Mutations in a minibinder against a Marvinbryantia formatexigens protein

The target was the bacterial bifunctional deaminase-reductase C-terminal domain-containing protein of Marvinbryantia formatexigens.

Target sequence: MKGNKKMNRPYIFCYMMTSLDGKIMGKYMETPEGSAAGDVFYNISFGKKLFGIETLMLGGGGVLNWSFIQAGMCDEVSVVIAAAADGSTNTPALFSAKGGFAPEMPVCFSLQSAEVRNGGSVWLRYLVKEKE

Starting 90-residue binder: ELEFKFIDPDDPTTPEEFRELLKKLGEELEENGEIASIFETDDYVALMFIYNGEPYIIFYDKNSDTIYMLDSKGNLYELKVEDGKLKIVQ

This is the structural model for those sequences.
């Protein structure tokens, strides 16, 4: 319960939509299931207080998101997973250690919530675990 | 020590001018081989970037007209524009 104390900085969360195979961009977005996930993604309202100075959203892409997570500069990962797979090998992933900008060390999370949404989408919220 | 140089605007006073400032900083970072991305909400404009292997966020709070920088250690600094440069408020 108390393992998530914040420093005196904004709460930082990563908010992304992905395909079932973890792609943040791709042709899957043009499918009915991808479009439904997009609607879910844009209709989840965080309100003004969630996006104010007290809370900052990481807009991506995968390399920046990963670099922030590795540096302990991200408190929560929130993702809307579409009921569609992209399948492409050259579309960007949710997290990427590409280019040596951050280590390739795994990071673990605590599940905060999982909600089934319209179109077969799932909205997952994970809290970043504090390092020991 | 982080330092940026920019040409315009050199004395921003509106949210639009601060947005352009952050956009140009992001472009300068990318020209130097770093990674940067800009993001805007109703309440702030944020430039997220990597500099010398470390993540930073510079963001402009539209409600207080204040620019902040968050460094890789979680320290928050207030910034000011002085002589066309971003400087930490002492």
């Amino acid at each position: 319960m108390k393992g998530n104390k914040k420093m005196n900085r904004p709460y930082i969360f990563c908010y992304m939509m992905t395909s079932l195979d973890g792609k943040i961009m791709g042709k899957y977005m043009e499918t009915p299931e991808g479009s439904a996930a997009g609607d879910v993604f844009y209709n989840i309202s965080f309100g003004k207080k969630l996006f104010g100075i007290e809370t900052l959203m990481l807009g991506g892409g995968g390399v920046l998101n990963w670099s922030f997570i590795q540096a302990g500069m991200c408190d929560e990962v929130s993702v809307v997973i579409a009921a569609a797979a992209d399948g492409s090998t050259n579309t960007p992933a949710l997290f990427s250690a590409k280019g040596g900008f951050a280590p390739e060390m795994p990071v673990c999370f605590s599940l905060q919530s999982a909600e089934v949404r319209n179109g077969g989408s799932v909205w997952l919220r994970y809290l970043v675990k504090e390092k020991e | 020590e982080l330092e940026f140089k920019f040409i315009d605007p050199d004395d921003p006073t509106t949210p639009e001018e601060f947005r352009e400032l952050l956009k140009k900083l992001g472009e300068e970072l990318e020209e130097n081989g770093e990674i940067a991305s800009i993001f805007e909400t109703d309440d702030y404009v944020a430039l997220m970037f990597i500099y010398n292997g470390e993540p930073y966020i510079i963001f402009y709070d539209k409600n207080s007209d204040t620019i902040y920088m968050l460094d890789s250690k979680g320290n928050l600094y207030e910034l000011k524009v002085e002589d066309g440069k971003l400087k930490i408020v002492q």

Nothing was measured in a laboratory; all structures and outcomes were computed predictions.

Round 1 introduced Ile35Ala and Phe49Tyr into the starting binder, the initial working design. Ile35, on the first strand, lay against target Val63, Leu64 and Phe101, while Phe49, on the second, grazed target Leu64 and Phe68. The variant's predicted binding was indistinguishable from the working design's, and it was not kept. Ala35 retained only Leu64, and Tyr49 remained marginal. New contacts by binder Met48 and Ile50 may have offset the smaller side chain.

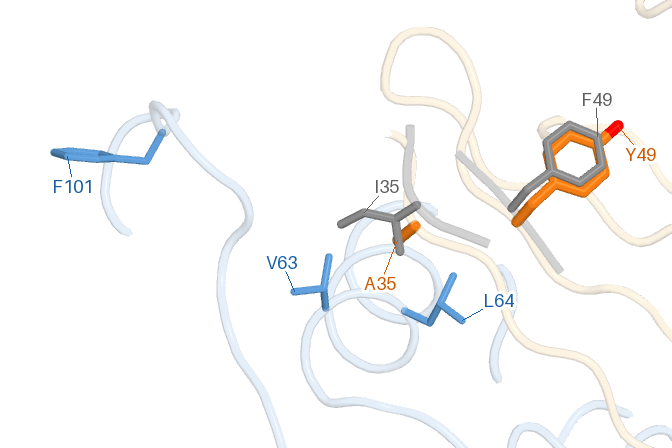
Ile35Ala and Phe49Tyr near target Val63, Leu64 and Phe101, with old side chains gray, new ones orange and target residues blue. In every panel, a dashed line is a polar contact in that particular model; the discussion ignores those that don't recur across predictions.

Round 2 combined Met48Gln and Leu70Glu. Met48, on the second strand, contacted target Leu58, Gly59 and Phe68; Leu70, on the fourth, contacted target Arg9, Ile12 and Met73. The pair was predicted to reduce affinity and was discarded. Gln48 hydrogen-bonded to the target backbone at Met57 and Gly59, and Glu70 formed a salt bridge with Arg9. However, the binder shifted, and its Phe59 and Asp61 left target Ile53. The new bonds probably did not repay the cost of placing polar groups on largely hydrophobic surfaces.

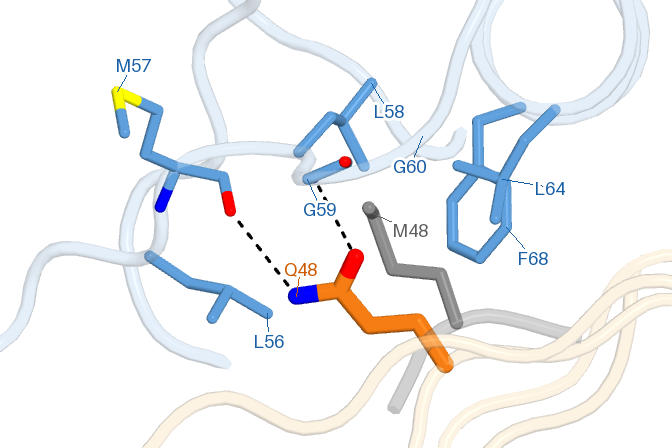
Met48Gln with target Leu56 through Gly60, Leu64 and Phe68.

Round 3 tested Glu34Asp, in a loop, and Tyr56Phe, on the third strand. The original residues only brushed target Phe101 and Phe68, respectively. The modelled binder bound about as well as before, and neither mutation was retained. Asp34 made no consistent contact and Phe56 stayed peripheral, as might be expected for conservative changes at the interface's edge.

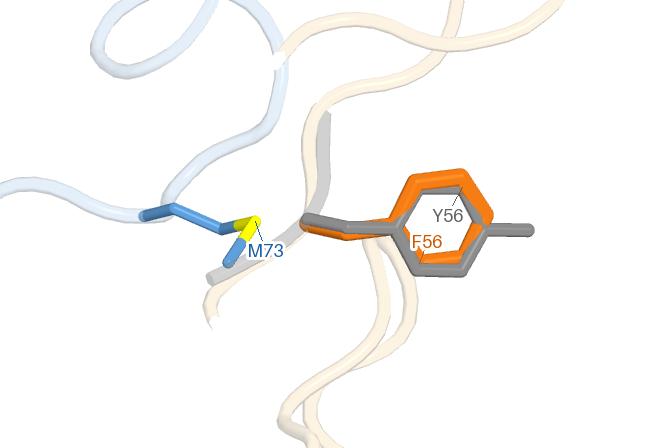
Tyr56Phe with target Met73.

Round 4 paired Thr41Val with Leu70Trp. Thr41, on the first strand, had no stable partner, whereas Leu70 met target Arg9, Ile12 and Met73. The computed verdict on binding was unfavorable, so the working design stood. Val41 still did not reach the target, and Trp70 traded Ile12 and Met73 for target Pro10. Binder Tyr44 also moved its hydrogen bond from the backbone of target Met57 to that of Thr55. The bulky indole may have fitted poorly, although its effect was not isolated.

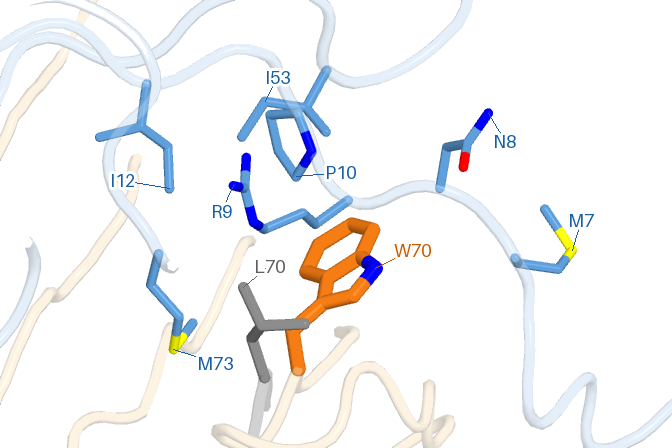
Leu70Trp with target Met7 through Pro10, Ile12, Ile53 and Met73.

Round 5 made Asp61Gly and Leu70Met. Asp61, on the third strand, rested on target Ile53, and Leu70 on target Arg9, Ile12 and Met73. Relative to the working design, the mutations seemed in the model to disfavor complex formation, and they were dropped. Met70 kept all of leucine's partners, but Gly61 nearly lost Ile53. That loss, or glycine's flexibility within a strand, could have accounted for the decline.

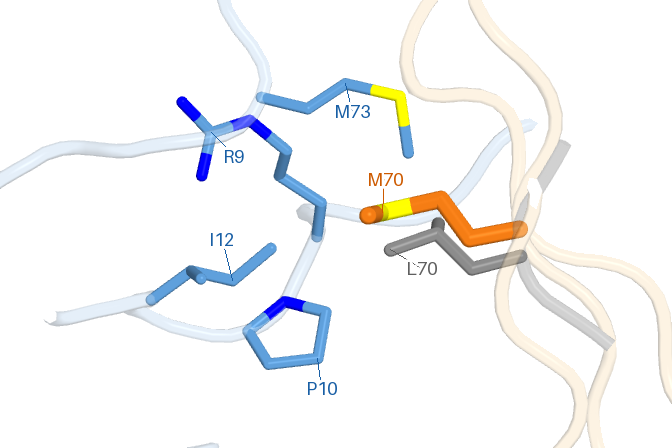
Leu70Met with target Arg9, Pro10, Ile12 and Met73.

Round 6 changed the second strand with Tyr44Phe and Met48Leu. Tyr44 touched target Gly52 and Leu56 and hydrogen-bonded to the backbone of target Met57; Met48 touched target Leu58, Gly59 and Phe68. The predicted outcome was a decline in binding, and the variant was set aside. Phe44 added target Ile53 but, lacking a hydroxyl, lost the hydrogen bond, while Leu48 no longer reached Gly59. Either loss could have outweighed the packing gained elsewhere.

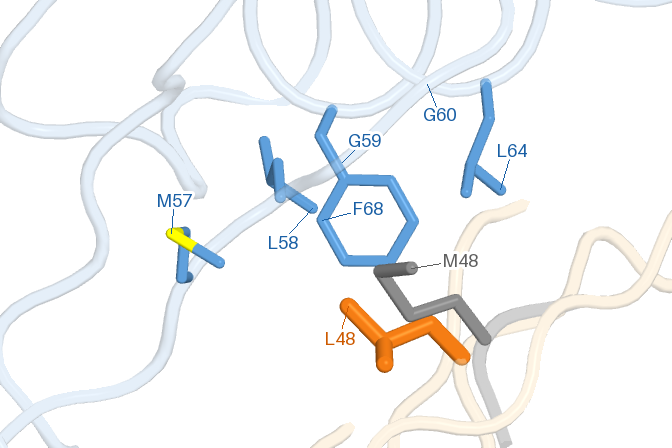
Met48Leu with target Met57 through Gly60, Leu64 and Phe68.

Round 7 introduced Thr41Met and Pro55Val. Thr41 lacked a regular contact, and Pro55, on the third strand, sat against target Phe68 and Ala71. Predicted binding was superior to that of the working design, which this variant replaced. Met41 reached target Met57, something the shorter threonine and valine had not done. Val55 lay along the target helix at Ser67 and Phe68 and also met target Met73. Added hydrophobic contact and valine's preference for strands were plausible causes, but the two mutations could not be credited separately.

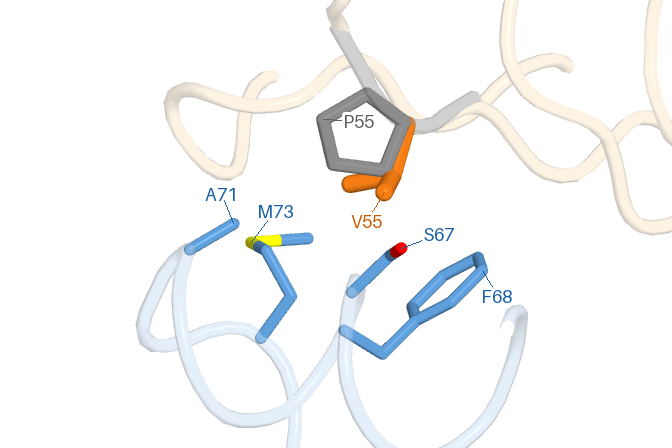
Pro55Val with target Ser67, Phe68, Ala71 and Met73.

Round 8 altered the fifth strand with Asn75Asp and Leu76Met, where the original residues contacted target Lys6 and Met7, respectively. The pair was predicted to preserve affinity and was not adopted. Asp75 formed a salt bridge with Lys6, and Met76 kept Met7. A charge pair on this loop near the target's N-terminus was probably too exposed to contribute much.

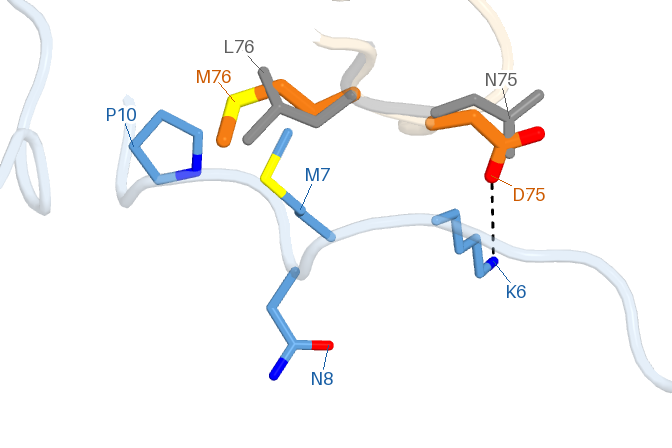
Leu76Met and Asn75Asp with target Lys6, Met7, Asn8 and Pro10.

Round 9 tested Ile35Met and Ser37Leu on the first strand. In the working design, Ile35 contacted target Val63, Leu64 and Lys98, and Ser37 hydrogen-bonded to the backbone of target Gly60. The binder ended up binding worse in the prediction, and both mutations were dropped. Met35 lost Leu64, which Leu37 picked up at the expense of the hydrogen bond. A small polar residue may have been better suited to the target's glycine-rich loop.

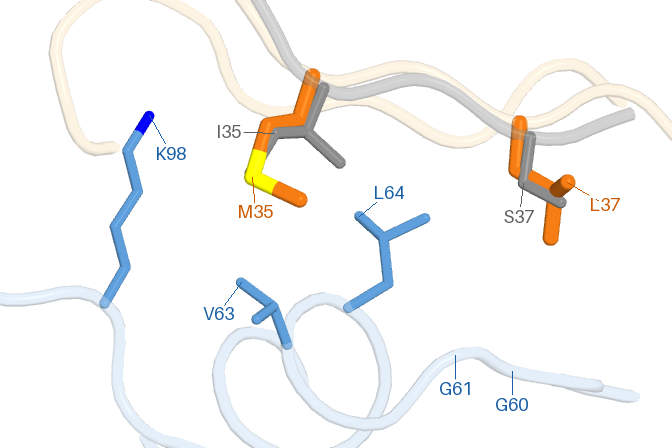
Ile35Met and Ser37Leu with target Gly60, Gly61, Val63, Leu64 and Lys98.

Round 10 made Ala36Ile and Phe39Tyr on the same strand. Ala36 skimmed target Leu64, while Phe39 lay on target Met57 and Gly59. The computed verdict was strongly unfavorable, and the working design was retained. The variant could not be placed reliably on the target, so its contacts were unknown. A buried hydroxyl at position 39 or crowding at position 36 was a possible but unconfirmed cause.

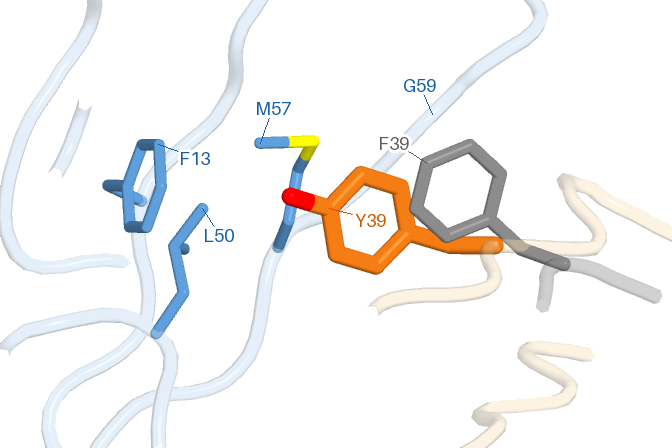
Phe39Tyr laid onto the working design's pose, with target Phe13, Leu50, Met57 and Gly59.

Round 11 combined Phe49Leu and Tyr68Leu. Phe49 had slight contact with target Leu64, and binder Tyr68, on the fourth strand, had no lasting partner. In the model, the pair seemed to disfavor complex formation strongly, and it was discarded. Both leucines remained marginal to the interface or outside it, so the contacts did not explain the result. The aromatic rings may have supported the binder's own fold.

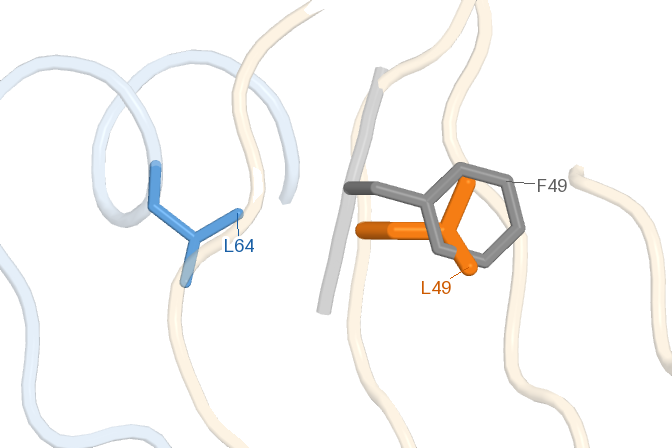
Phe49Leu with target Leu64.

Round 12 introduced Met48Phe and Leu76Met. Met48 contacted target Leu58 and Phe68, and Leu76 contacted target Met7. The predicted outcome was a large improvement, and the variant became the working design. Phe48 kept both partners and added target Met57 and Leu64, while binder Phe39 gained target Leu58 and binder Ile57 gained target Ile12. Met76 only grazed the target and had belonged to a neutral pair in round 8. The likelier cause was therefore the phenyl ring filling the hydrophobic space between the target's strand and helix, though it was not tested alone.

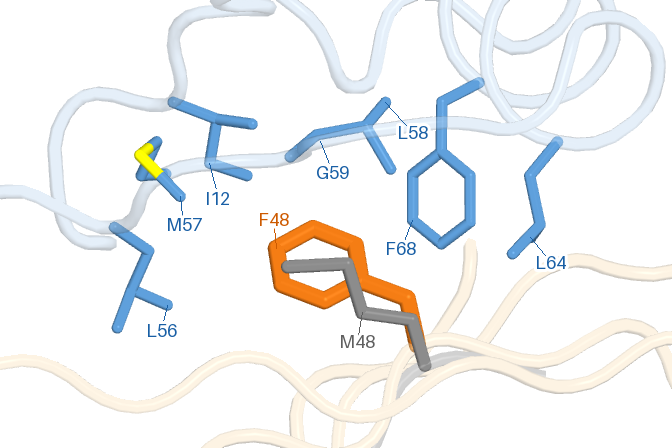
Met48Phe with target Ile12, Leu56 through Gly59, Leu64 and Phe68.

Round 13 tested Phe49Trp and Ile57Phe. Phe49 brushed target Leu64 and Phe68, whereas Ile57, on the third strand, nestled against target Ile12, Leu56 and Phe68. Predicted binding was far inferior to the working design's, and the variant was set aside. No dependable arrangement of the complex emerged. Phe57 may have overfilled a snug site, or Trp49 may have disturbed the binder's fold.

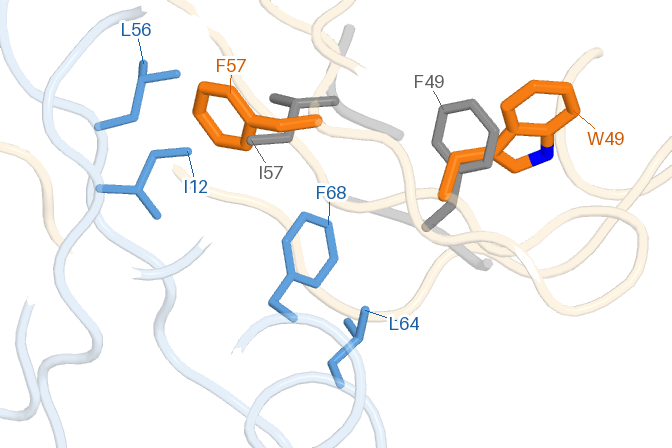
Ile57Phe and Phe49Trp laid onto the working design's pose, with target Ile12, Leu56, Leu64 and Phe68.

Round 14 paired Leu70Ile with the loop mutation Ser72Ala. Leu70 now rested on target Arg9 and Pro10, and Ser72 lightly touched target Ala71 and Met73. The mutations were predicted to preserve affinity and were not carried forward. Ile70 added Met73, while Ala72 stayed peripheral. Isoleucine, matching leucine in size and hydrophobicity, apparently served equally well.

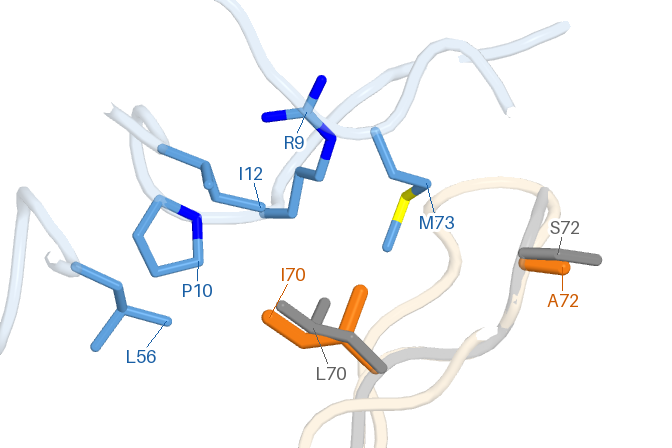
Leu70Ile and Ser72Ala with target Arg9, Pro10, Ile12, Leu56 and Met73.

Round 15 made Ile35Asp and Phe48Leu. Ile35 contacted target Val63 and Leu64, and Phe48 spanned target Met57, Leu58, Leu64 and Phe68. The modelled binder bound far worse, and the working design stood. Asp35 gained a salt bridge with target Lys98 but set a charge against hydrophobic residues. Leu48 kept only Leu58 and Phe68, and binder Phe39 and Met41 also lost contacts. This agreed with an important role for the ring at position 48, although Asp35 may have shared responsibility.

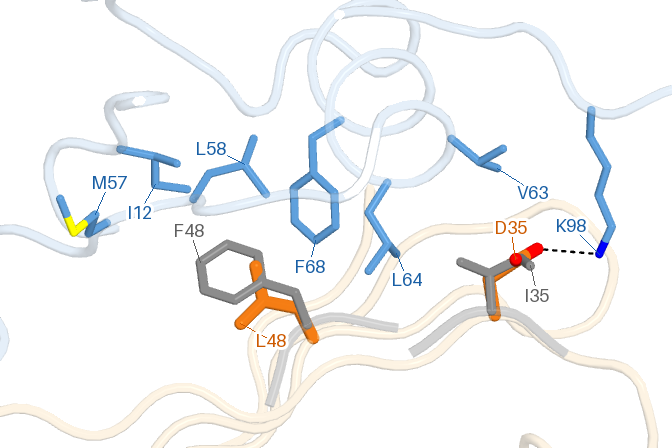
Phe48Leu and Ile35Asp with target Ile12, Met57, Leu58, Val63, Leu64, Phe68 and Lys98.

Round 16 combined Asp43Ser and Leu70Ile. Asp43, in a loop, leaned on target Ile53, and Leu70 on target Arg9 and Pro10. The computed verdict was neutral, and neither mutation was kept. Ser43 largely withdrew from Ile53, and Ile70 again added target Met73, suggesting that the aspartate's contact mattered little.

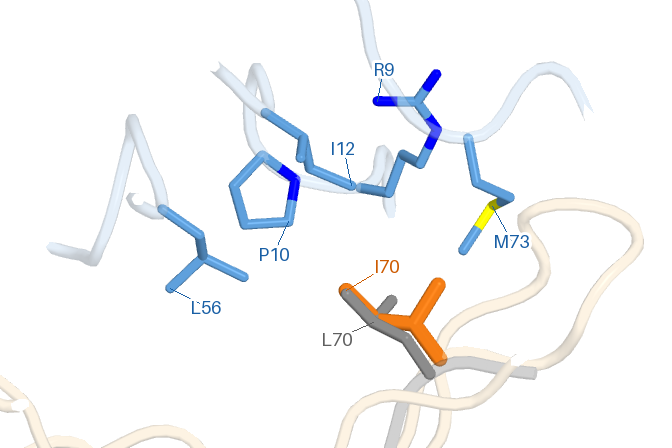
Leu70Ile with target Arg9, Pro10, Ile12, Leu56 and Met73.

Round 17 tested Leu70Ile with Asn75Asp. Leu70 met target Arg9 and Pro10, while Asn75 grazed target Lys6. In the model, complex formation seemed unaffected, so the working design stayed the same. Ile70 exchanged Pro10 for target Met73, Asp75 settled against Lys6, and binder Met76 formed a backbone hydrogen bond with target Met7. As in round 8, extra contact with this loop appeared to add little.

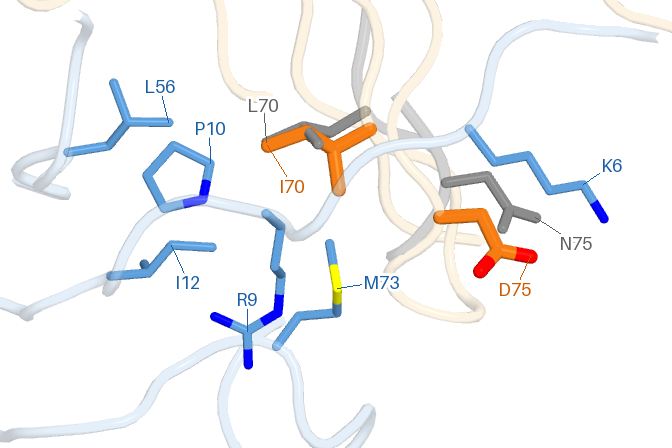
Leu70Ile and Asn75Asp with target Lys6, Arg9, Pro10, Ile12, Leu56 and Met73.

Round 18 paired Leu70Ile with Gln90Asp. Leu70 contacted target Arg9 and Pro10, and the C-terminal Gln90 had no consistent partner. The predicted outcome was no change in binding, and the variant was not adopted. Ile70 once more added target Met73, and Asp90 stayed out of the interface, reinforcing the inference that leucine and isoleucine were interchangeable at position 70.

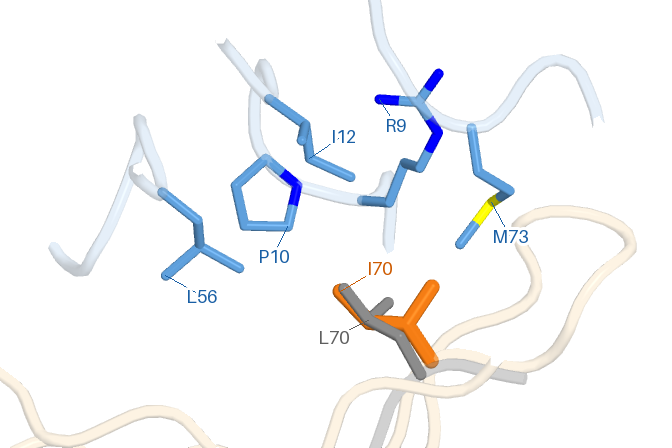
Leu70Ile with target Arg9, Pro10, Ile12, Leu56 and Met73.

Round 19 introduced Gly33Glu and Ser37His. Gly33, in a loop, made no stable contact, and Ser37 now only skimmed target Gly60 and Leu64. Predicted binding was inferior to the working design's, and the pair was discarded. Glu33 brushed target Phe101, His37 pressed against Gly60, and binder Phe39 lost target Leu58. As with leucine in round 9, a larger residue at position 37 may have crowded the target's loop, although losing the flexible Gly33 could also have contributed.

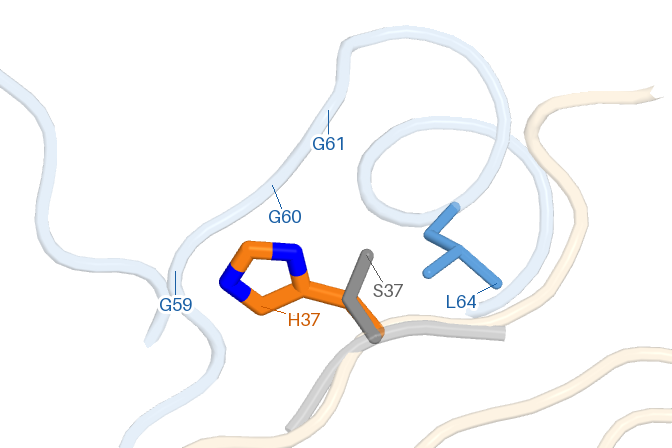
Ser37His with target Gly59, Gly60, Gly61 and Leu64.

The best design overall came from round 12 and carried Thr41Met, Met48Phe, Pro55Val and Leu76Met. It was predicted to bind far better than the starting binder, with a confidently modelled interface.

Final sequence: ELEFKFIDPDDPTTPEEFRELLKKLGEELEENGEIASIFEMDDYVALFFIYNGEVYIIFYDKNSDTIYMLDSKGNMYELKVEDGKLKIVQ

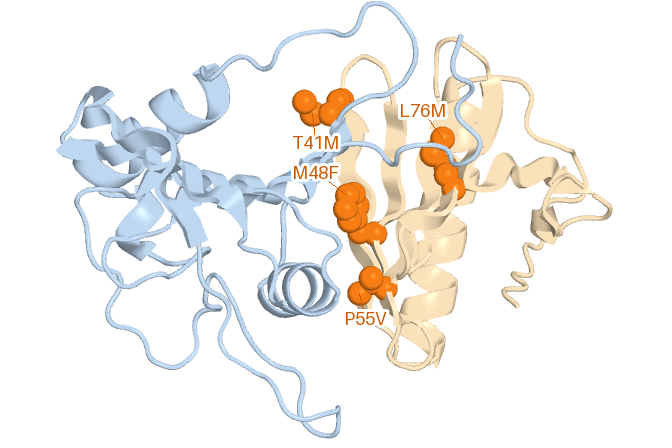
The whole final complex, with the target pale blue, the binder pale orange and side chains that differ from the start shown as orange spheres.

The predictions favored a largely hydrophobic binder sheet covering the target's strand at Leu56 to Leu58 and its helix from Val63 to Ala71. At the center, they favored binder Phe48 between strand and helix, Phe39 and the long Met41 over target Met57, and Tyr44 with its hydroxyl available to the target backbone. Aliphatic residues suited the surrounding binder positions: Ile50 and Val55 along the helix, Ile57 against target Ile12, Leu56 and Phe68, and leucine or isoleucine at position 70. Binder Ile35 also met the helix, though alanine was tolerated there, while binder Phe59 and Asp61 covered target Ile53.

Because mutations came in pairs, the features to avoid were less certain. Predicted binding fell in variants with glutamine or leucine at binder position 48, glutamate, tryptophan or methionine at 70, aspartate or methionine at 35, or larger residues at 37, 39 or 57. It also fell in those that lost the Tyr44 hydroxyl, the Asp61 side chain, or the phenyl-type ring at 49. No variant with an added salt bridge improved, and the predictions instead favored closely fitted hydrophobic contact at the center of the site.